The target was the ParE toxin of a type II toxin-antitoxin system, parDE, from Cyclonatronum, or possibly just one domain of that protein. The site was a mostly helical surface, bordered by a strand and a loop, and the binder was a nanobody of 112 residues. Everything said here about binding comes from computed structures and rankings, with nothing measured.

Target sequence: MRVTFQPAAQKEMFESVAYYEQKDHGLGSKFLYEIDSTLSLISAYPESGTLLNAYARRVLLKGFPFGVVYRIYNNQIVILAIMHLRRKPNYWVKRS

Starting nanobody: EVQLVESGGGLVQAGGSLRLSCVASGITISSPWTAWYRQPPGNERDWVATIGKFVISYADSVKGRFTVSRDNAKNTLYLQMNSLEPEDTATYYCWDLRRRIWGQGTLVTVSS

In silico complex, binder last:
Amino acid sequence: MRVTFQPAAQKEMFESVAYYEQKDHGLGSKFLYEIDSTLSLISAYPESGTLLNAYARRVLLKGFPFGVVYRIYNNQIVILAIMHLRRKPNYWVKRS
Amino acid sequence: EVQLVESGGGLVQAGGSLRLSCVASGITISSPWTAWYRQPPGNERDWVATIGKFVISYADSVKGRFTVSRDNAKNTLYLQMNSLEPEDTATYYCWDLRRRIWGQGTLVTVSS
């Protein structure tokens, strides 16, 4: 199933990669690896994520305090947020 | 034997362009395991770009100027570097995270 990013989610991902690379060389690449692995899981099993509301689901990232928030729309997976788990729970809900 | 070999480095004037190549042998270059790093003279290696299955990400310092791509038929990772600045002077390395293998590097020198 095709995966697309909302612009705000893509921005969150890039900011987090830069943050982790600043902390330790290669940590940003490891973060991207876990993102890609999680997206592969979601792409293969779109309904495996925990429902957050009527339309959005979440899968937790291995080894990082983040969740991938997504919805299924028009036979595509739309990434709504790459969410740090300590942020406000619903800050992303206006993203479509 | 597993190897990563970078090429395409050289001397270029500021504002110029270069295209670097990283050819893998003994392994298949696959996402998200392949990235570009660079080591400026007298400094540590810095991350430049990673190309994954679903995403591509760049360091802020190169965003908009550098483009990473992959040619699976040639088992090759590319780094297109445009609008080069003297601060881009470094030895550029290809990295395979899963196998923990670095290439030998290719030197890029950007003159003002």
């Amino acid at each position: 199933m095709r995966v697309t990013f909302q612009p705000a989610a893509q921005k969150e991902m890039f900011e987090s990669v830069a943050y982790y690379e600043q902390k330790d060389h290669g940590l940003g690449s490891k973060f991207l690896y876990e993102i890609d692995s999680t997206l592969s899981l979601i792409s293969a099993y779109p309904e495996s994520g925990t429902l957050l509301n009527a339309y959005a689901r979440r899968v937790l990232l291995k080894g990082f305090p983040f969740g991938v928030v997504y919805r299924i729309y028009n036979n595509q997976i739309v990434i709504l947020a790459i969410m740090h788990l300590r942020r406000k729970p619903n800050y992303w809900v206006k993203r479509s | 034997e597993v190897q990563l070999v970078e090429s395409g480095g050289g001397l270029v004037q500021a504002g110029g362009s270069l295209r670097l190549s990283c050819v893998a042998s003994g392994i298949t270059i696959s996402s998200p395991w392949t990235a570009w790093y660079r080591q400026p003279p007298g400094n540590e290696r810095d991350w430049v770009a990673t190309i994954g299955k679903f995403v591509i990400s760049y360091a802020d310092s190169v965003k908009g100027r550098f483009t990473v791509s992959r040619d699976n038929a040639k088992n090759t990772l590319y780094l297109q570097m445009n609008s080069l600045e003297p601060e881009d002077t470094a030895t550029y390395y290809c990295w395979d995270l899963r196998r923990r293998i670095w290439g030998q590097g290719t030197l890029v020198t950007v003159s003002s």

Residues are numbered sequentially along each chain, without an antibody numbering scheme. In the starting model, the nanobody's CDR1 lay against target Y33 and D36, while CDR2 covered a largely greasy stretch including target V3, F5, M13, F14, L32 and L39. The framework reached target V17, E21, H25 and S29. Each variant added one mutation to the current lead, initially this starting design, and was compared with it.

The first mutation was S31→R in CDR1, where the serine only grazed target D36. The variant ranked about the same and was not kept. An arginine near an aspartate might suggest a salt bridge, but this one made no consistent contact with the target.

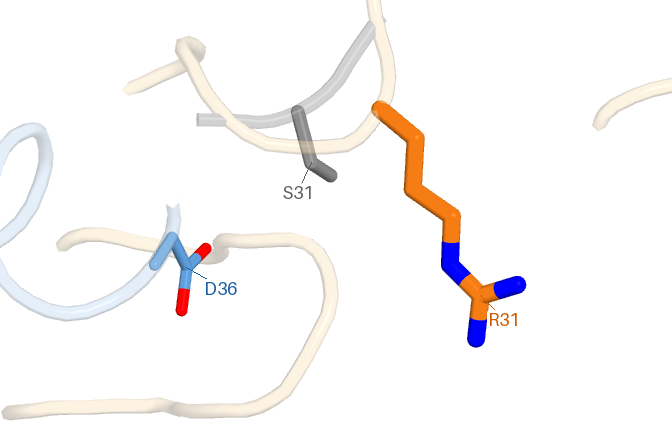
S31→R near target D36, with the old side chain in gray, the new one in orange and target residues in blue. These views use one predicted model apiece and draw its polar contacts as dashes; the text follows the consensus of the predictions, so the two can differ.

F54→P replaced a CDR2 phenylalanine that rested against target V3, D36, L39 and S40. This variant ranked worse, and the prediction could not place it reliably on the target. Proline lacks the broad aromatic ring and also restricts the backbone, so lost hydrophobic contact and a distorted loop were both plausible causes.

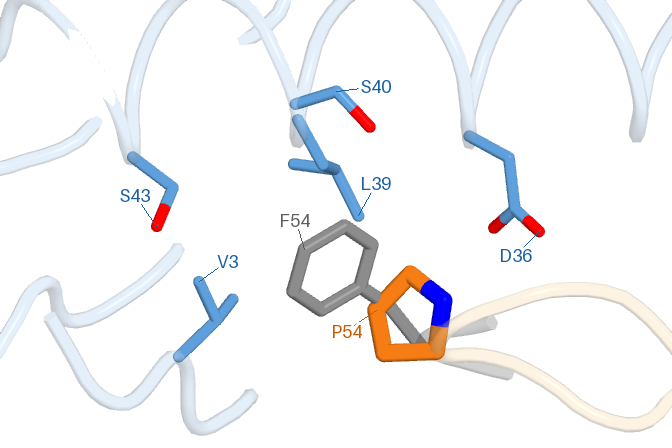
F54→P laid onto the earlier design's pose, beside target V3, D36, L39 and S40.

Also in CDR2, G52→N added a side chain where the glycine had just brushed target D36. The ranking was far worse, with no dependable binding position. Glycine fits tight spaces and allows backbone angles that most residues find costly, and either property may have mattered here.

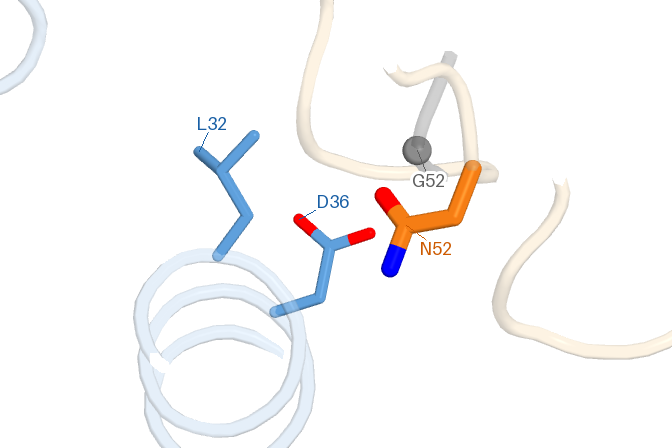
G52→N laid onto the earlier design's pose, near target L32 and D36.

In CDR3, L97→D swapped out a leucine in light contact with target S29 and K30. It ranked lower, and its placement was too uncertain to show new contacts. An acid near a lysine looks attractive, but aspartate is short and may have given up the leucine's nonpolar surface without reaching a useful partner.

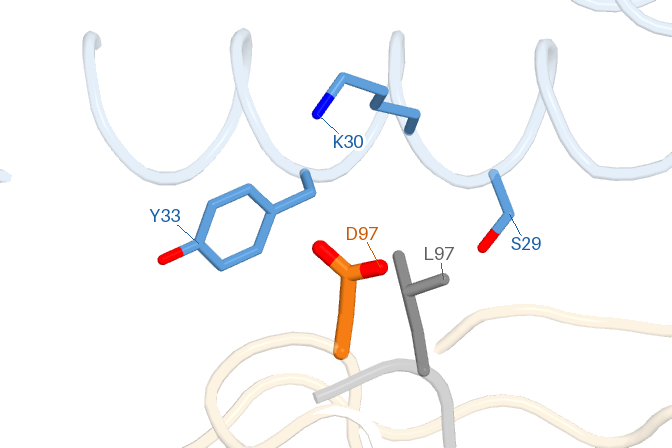
L97→D with target S29, K30 and Y33.

W33→F shrank the CDR1 tryptophan that leaned on target Y33. The variant ranked higher and became the current lead. Phenylalanine kept the contact with the tyrosine, so the contacts alone did not explain the gain, though the smaller ring may have fitted more comfortably.

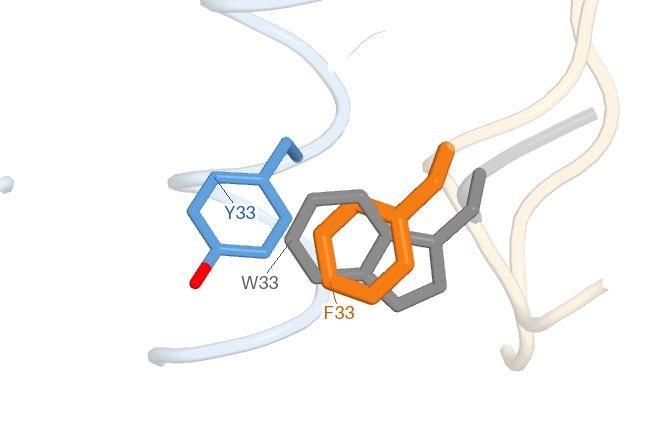
W33→F beside target Y33.

Next came L97→E, at a leucine that in this lead lay against target K30 and Y33. Ranking better, the variant took over as the current lead, carrying F33 with it. Glutamate kept both contacts. Elsewhere, binder E44 gained a hydrogen bond to target H25, and binder V55 lost touch with target F5. Being longer than aspartate, glutamate could plausibly lie along the tyrosine while bringing its charge near the lysine, although no salt bridge was identified.

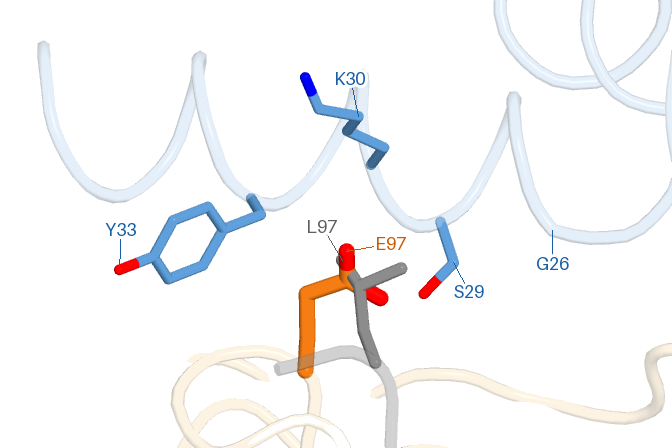
L97→E with target G26, S29, K30 and Y33.

I56→W enlarged a CDR2 residue that had only a glancing contact with target F14. The ranking was essentially unchanged, and the lead kept isoleucine. The tryptophan skimmed target M13, F14 and L32, and binder V55 regained its contact with target F5. The large ring apparently found room but no snug pocket.

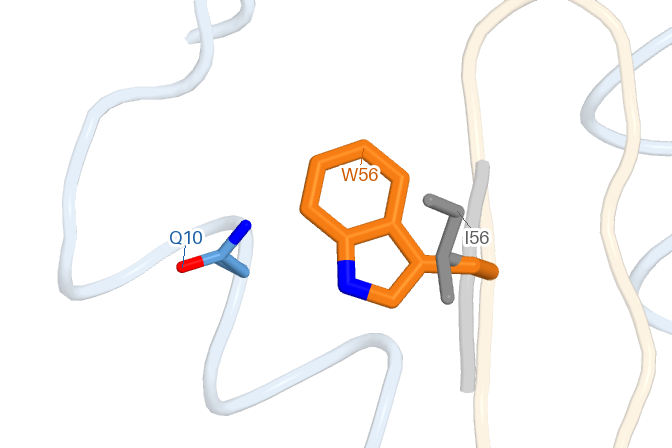
I56→W with target Q10.

Its neighbor was changed by V55→K. The valine had nestled against target M13, L32 and D36, with its backbone hydrogen-bonded to D36. This variant ranked far lower and had no trustworthy placement. Despite the nearby aspartate, the surroundings were largely hydrophobic, and burying a charged lysine there was probably costly.

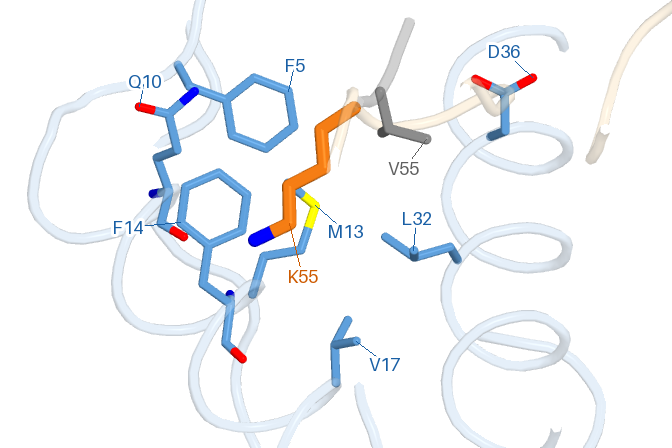
V55→K laid onto the earlier design's pose, among target F5, M13, F14, L32 and D36.

V55→I lengthened that same valine, between target M13, L32 and D36, by one carbon. It ranked level with the current lead and was not adopted. Isoleucine preserved the valine's contacts and backbone hydrogen bond, and also reached target I35 and L39. The pocket seemed to accept either branched hydrophobic residue, and the extra contact brought no predicted advantage.

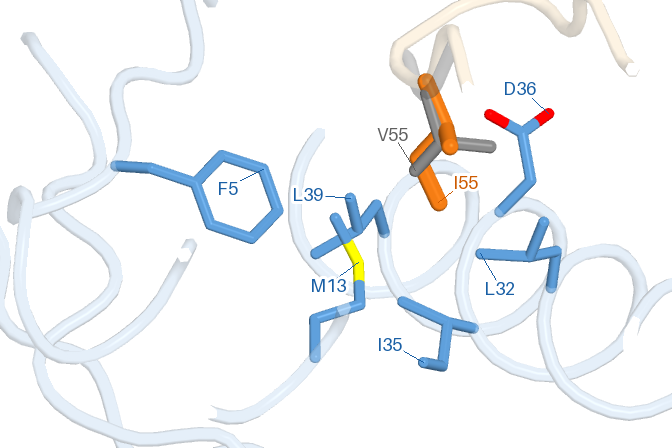
V55→I among target M13, L32, I35, D36 and L39.

F33→W put tryptophan back in CDR1, where the phenylalanine now touched target L32, Y33 and D36. The result ranked far worse. Tryptophan still met Y33 and D36 but lost L32, suggesting that the bulkier ring could not settle as closely against the helix. The preference for phenylalanine therefore held with either leucine or glutamate at binder position 97.

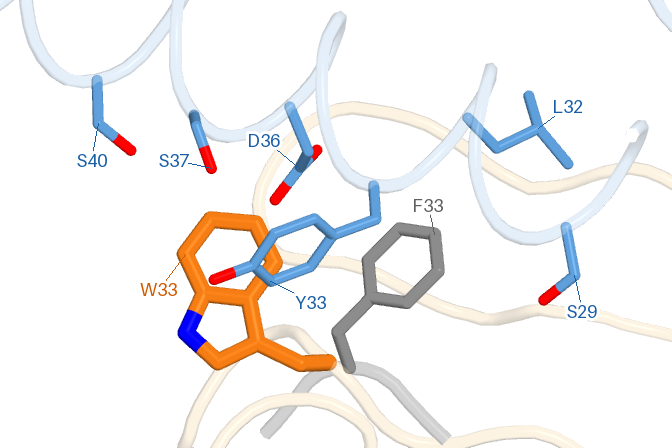
F33→W facing target L32, Y33 and D36.

R98→G removed a CDR3 side chain that lay against target Y33. The ranking hardly moved, and arginine stayed in the lead. Glycine retained only a faint contact with the tyrosine, which implied that the arginine had contributed little.

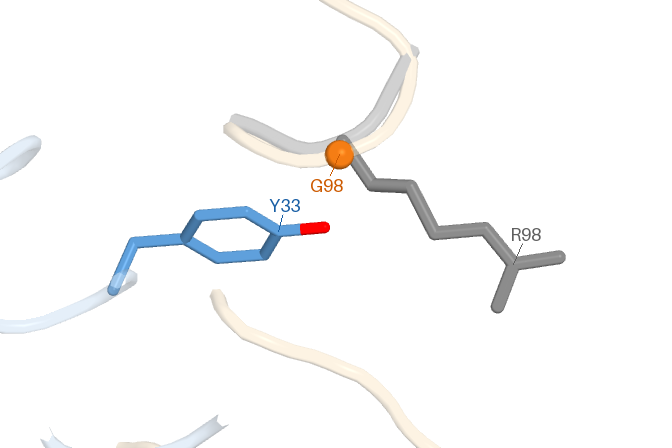
R98→G near target Y33.

With E97→F, an aromatic ring replaced the glutamate beside target K30 and Y33. This one ranked lower. Phenylalanine kept those contacts and added target S29, so the problem was not an obvious lack of contact. Losing the negative charge near the lysine may have outweighed the added surface.

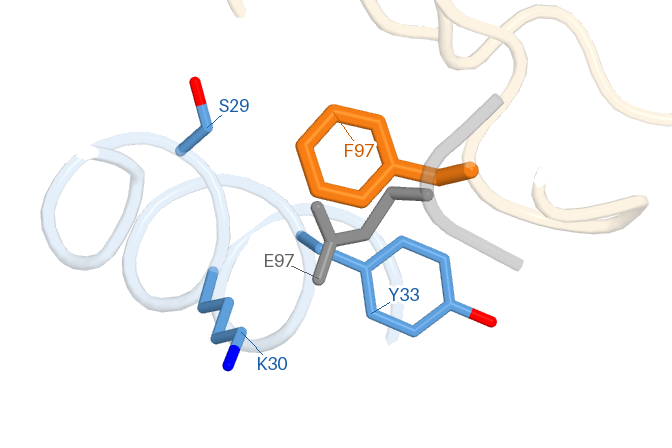
E97→F with target S29, K30 and Y33.

G52→M placed a long, flexible side chain at the CDR2 glycine that skirted target D36. The variant ranked far below the current lead. Methionine pressed against target L32, Y33 and D36, the same residues that binder F33 used, and F33 lost its contact with D36. Since polar asparagine and nonpolar methionine had both fared badly, the likely requirement was glycine's small size or backbone freedom.

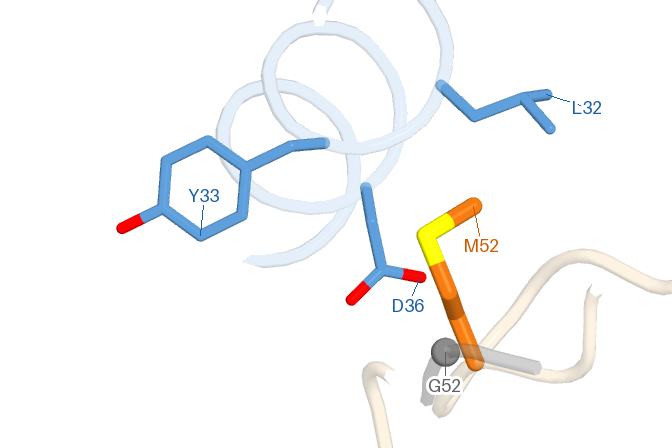
G52→M against target L32, Y33 and D36.

E97→R reversed the charge of the CDR3 residue lying along target K30 and Y33. It ranked worse. Arginine touched the same residues, but the hydrogen bond from binder E44 to target H25 disappeared. Repulsion from K30 was a plausible cause. Taken together, the variants at this position suggested a preference for negative charge on a sufficiently long side chain.

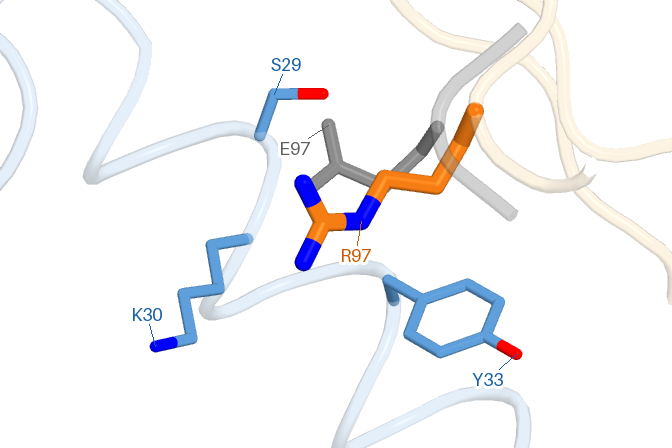
E97→R with target S29, K30 and Y33.

S57→G trimmed away a CDR2 serine that sat against target F14 and L32. This variant ranked far higher and became the current lead, retaining F33 and E97. Glycine made only slight contact with those target residues, while framework W47 gained a contact with target S29. Removing a polar hydroxyl from a greasy patch may have let the surrounding nanobody surface seat better.

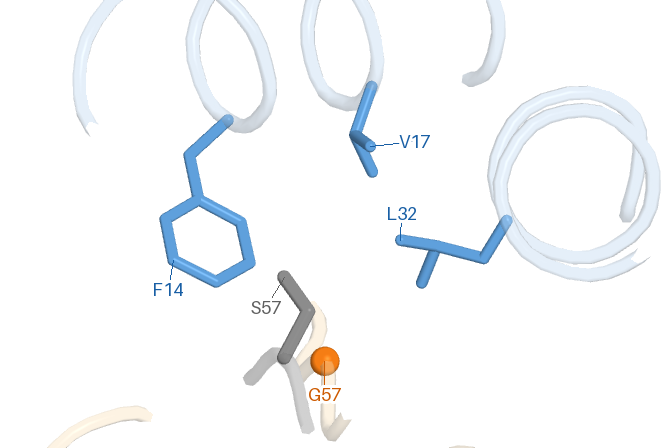
S57→G near target F14, V17 and L32.

G57→Q then put a longer polar side chain on that glycine, just within reach of target F14 and L32. The ranking was far worse. Glutamine lay against target M13, F14 and L32, and other contacts shifted. Binder R45 gained a backbone hydrogen bond to target H25, binder K63 met target F14, and binder E97 met target K30. Meanwhile, binder D46 lost its hydrogen bond to H25, and W47 came away from target S29 and L32. Like serine, glutamine may have acted as a wedge that kept W47 from settling.

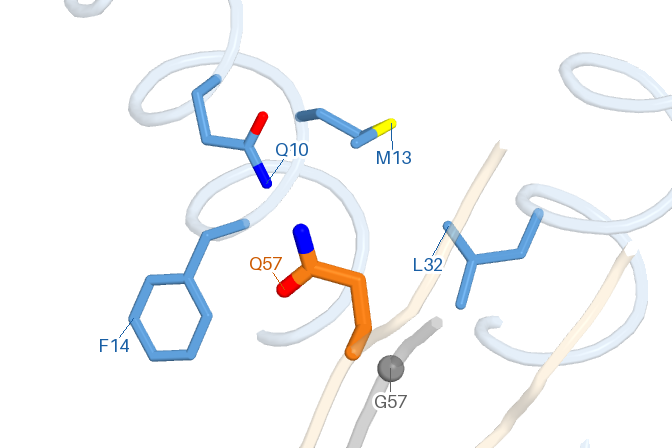
G57→Q with target Q10, M13, F14 and L32.

Back in CDR3, R98→P replaced an arginine that by now only brushed target Y33. The two designs ranked about equally, so the lead stood. Proline touched the tyrosine just as lightly. With both flexible glycine and rigid proline tolerated, this position appeared to ask little of its residue.

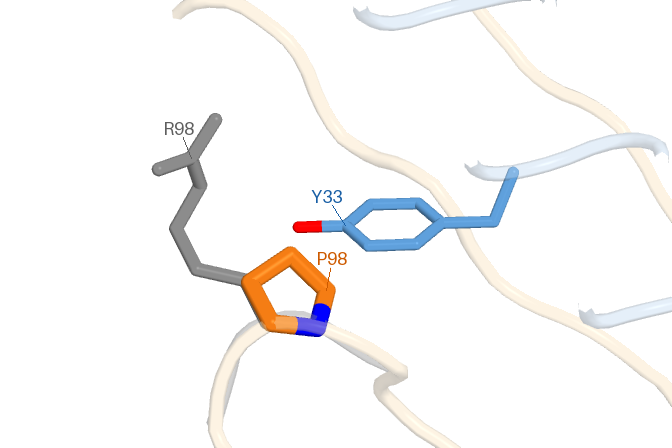
R98→P near target Y33.

I29→V shortened a CDR1 isoleucine with no persistent target contact. It ranked no better or worse to speak of and was set aside. Valine also stayed clear of the target, as might be expected for a conservative change outside the interface.

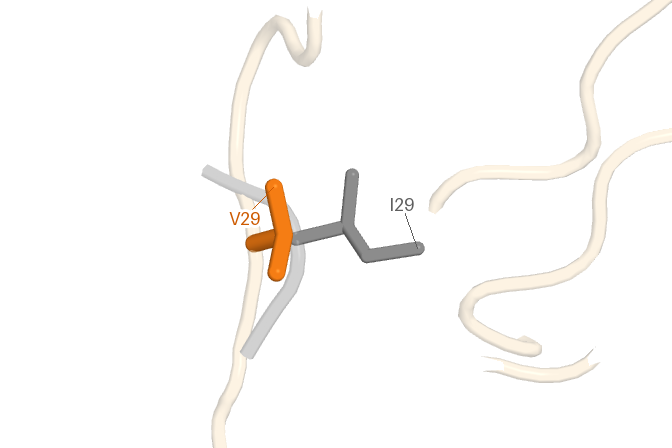
I29→V, with no target residue close enough to be drawn.

K53→S shortened a CDR2 lysine whose backbone was hydrogen-bonded to target D36. The variant ranked alongside the current lead without replacing it. Serine kept the hydrogen bond, which suggested that this position contributed through its main chain and had little need for the positive charge.

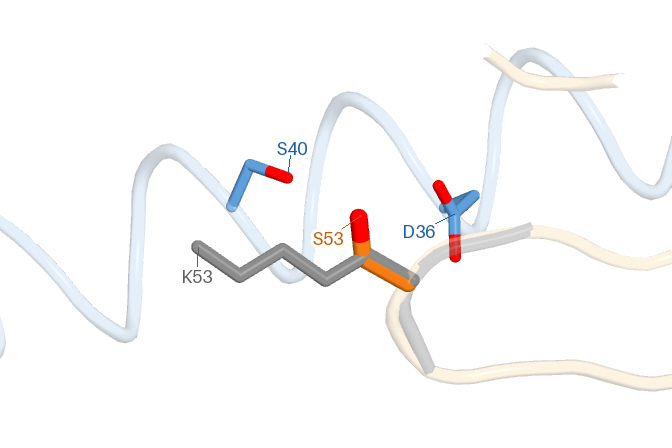
K53→S with target D36 and S40.

The best design overall combined W33→F, L97→E and S57→G. It ranked far higher than the starting nanobody, and its interface was predicted with confidence.

Final nanobody: EVQLVESGGGLVQAGGSLRLSCVASGITISSPFTAWYRQPPGNERDWVATIGKFVIGYADSVKGRFTVSRDNAKNTLYLQMNSLEPEDTATYYCWDERRRIWGQGTLVTVSS

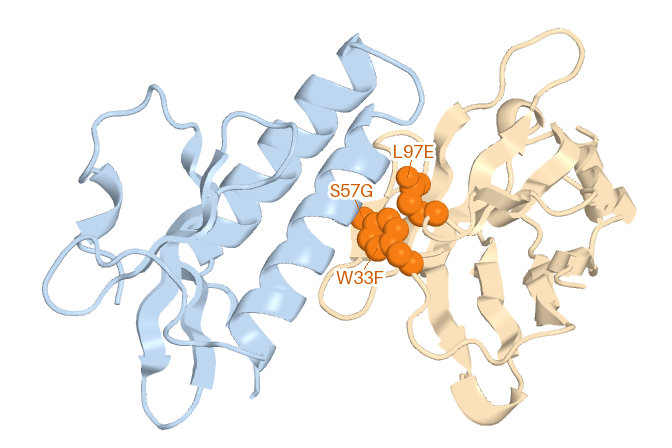
The whole final complex, with the target in pale blue, the binder in pale orange and the side chains that differ from the start as orange spheres.

Against this target, the predictions favored a close fit around the helix bearing S29, L32, Y33 and D36. Target D36 anchored CDR2 through hydrogen bonds to the backbone of binder K53, F54 and V55. Binder position 54 did better with phenylalanine than proline, covering target V3, L39 and S40. Position 55 suited valine or isoleucine beside target M13 and L32. Position 33 preferred phenylalanine against target L32, Y33 and D36, and position 97 preferred glutamate, beside target Y33 and near K30.

The rest of the modelled interface came from binder residues that were never varied, so their preferences remained untested. W47 lay across target V17, E21, S29 and L32, and Y37 met target G26. T50 hydrogen-bonded to target S29, as E44 and D46 did to target H25.

Leaving room mattered too, with glycine favored at binder positions 52 and 57. Positions 29, 31, 53, 56 and 98 tolerated the substitutions tried. The predictions argued against adding side chains at 52 or 57, tryptophan at 33, proline at 54, lysine at 55, and a short acid, an aromatic ring or a positive charge at 97. They favored compact hydrophobic contacts and intact backbone hydrogen bonds over simply touching more of the target.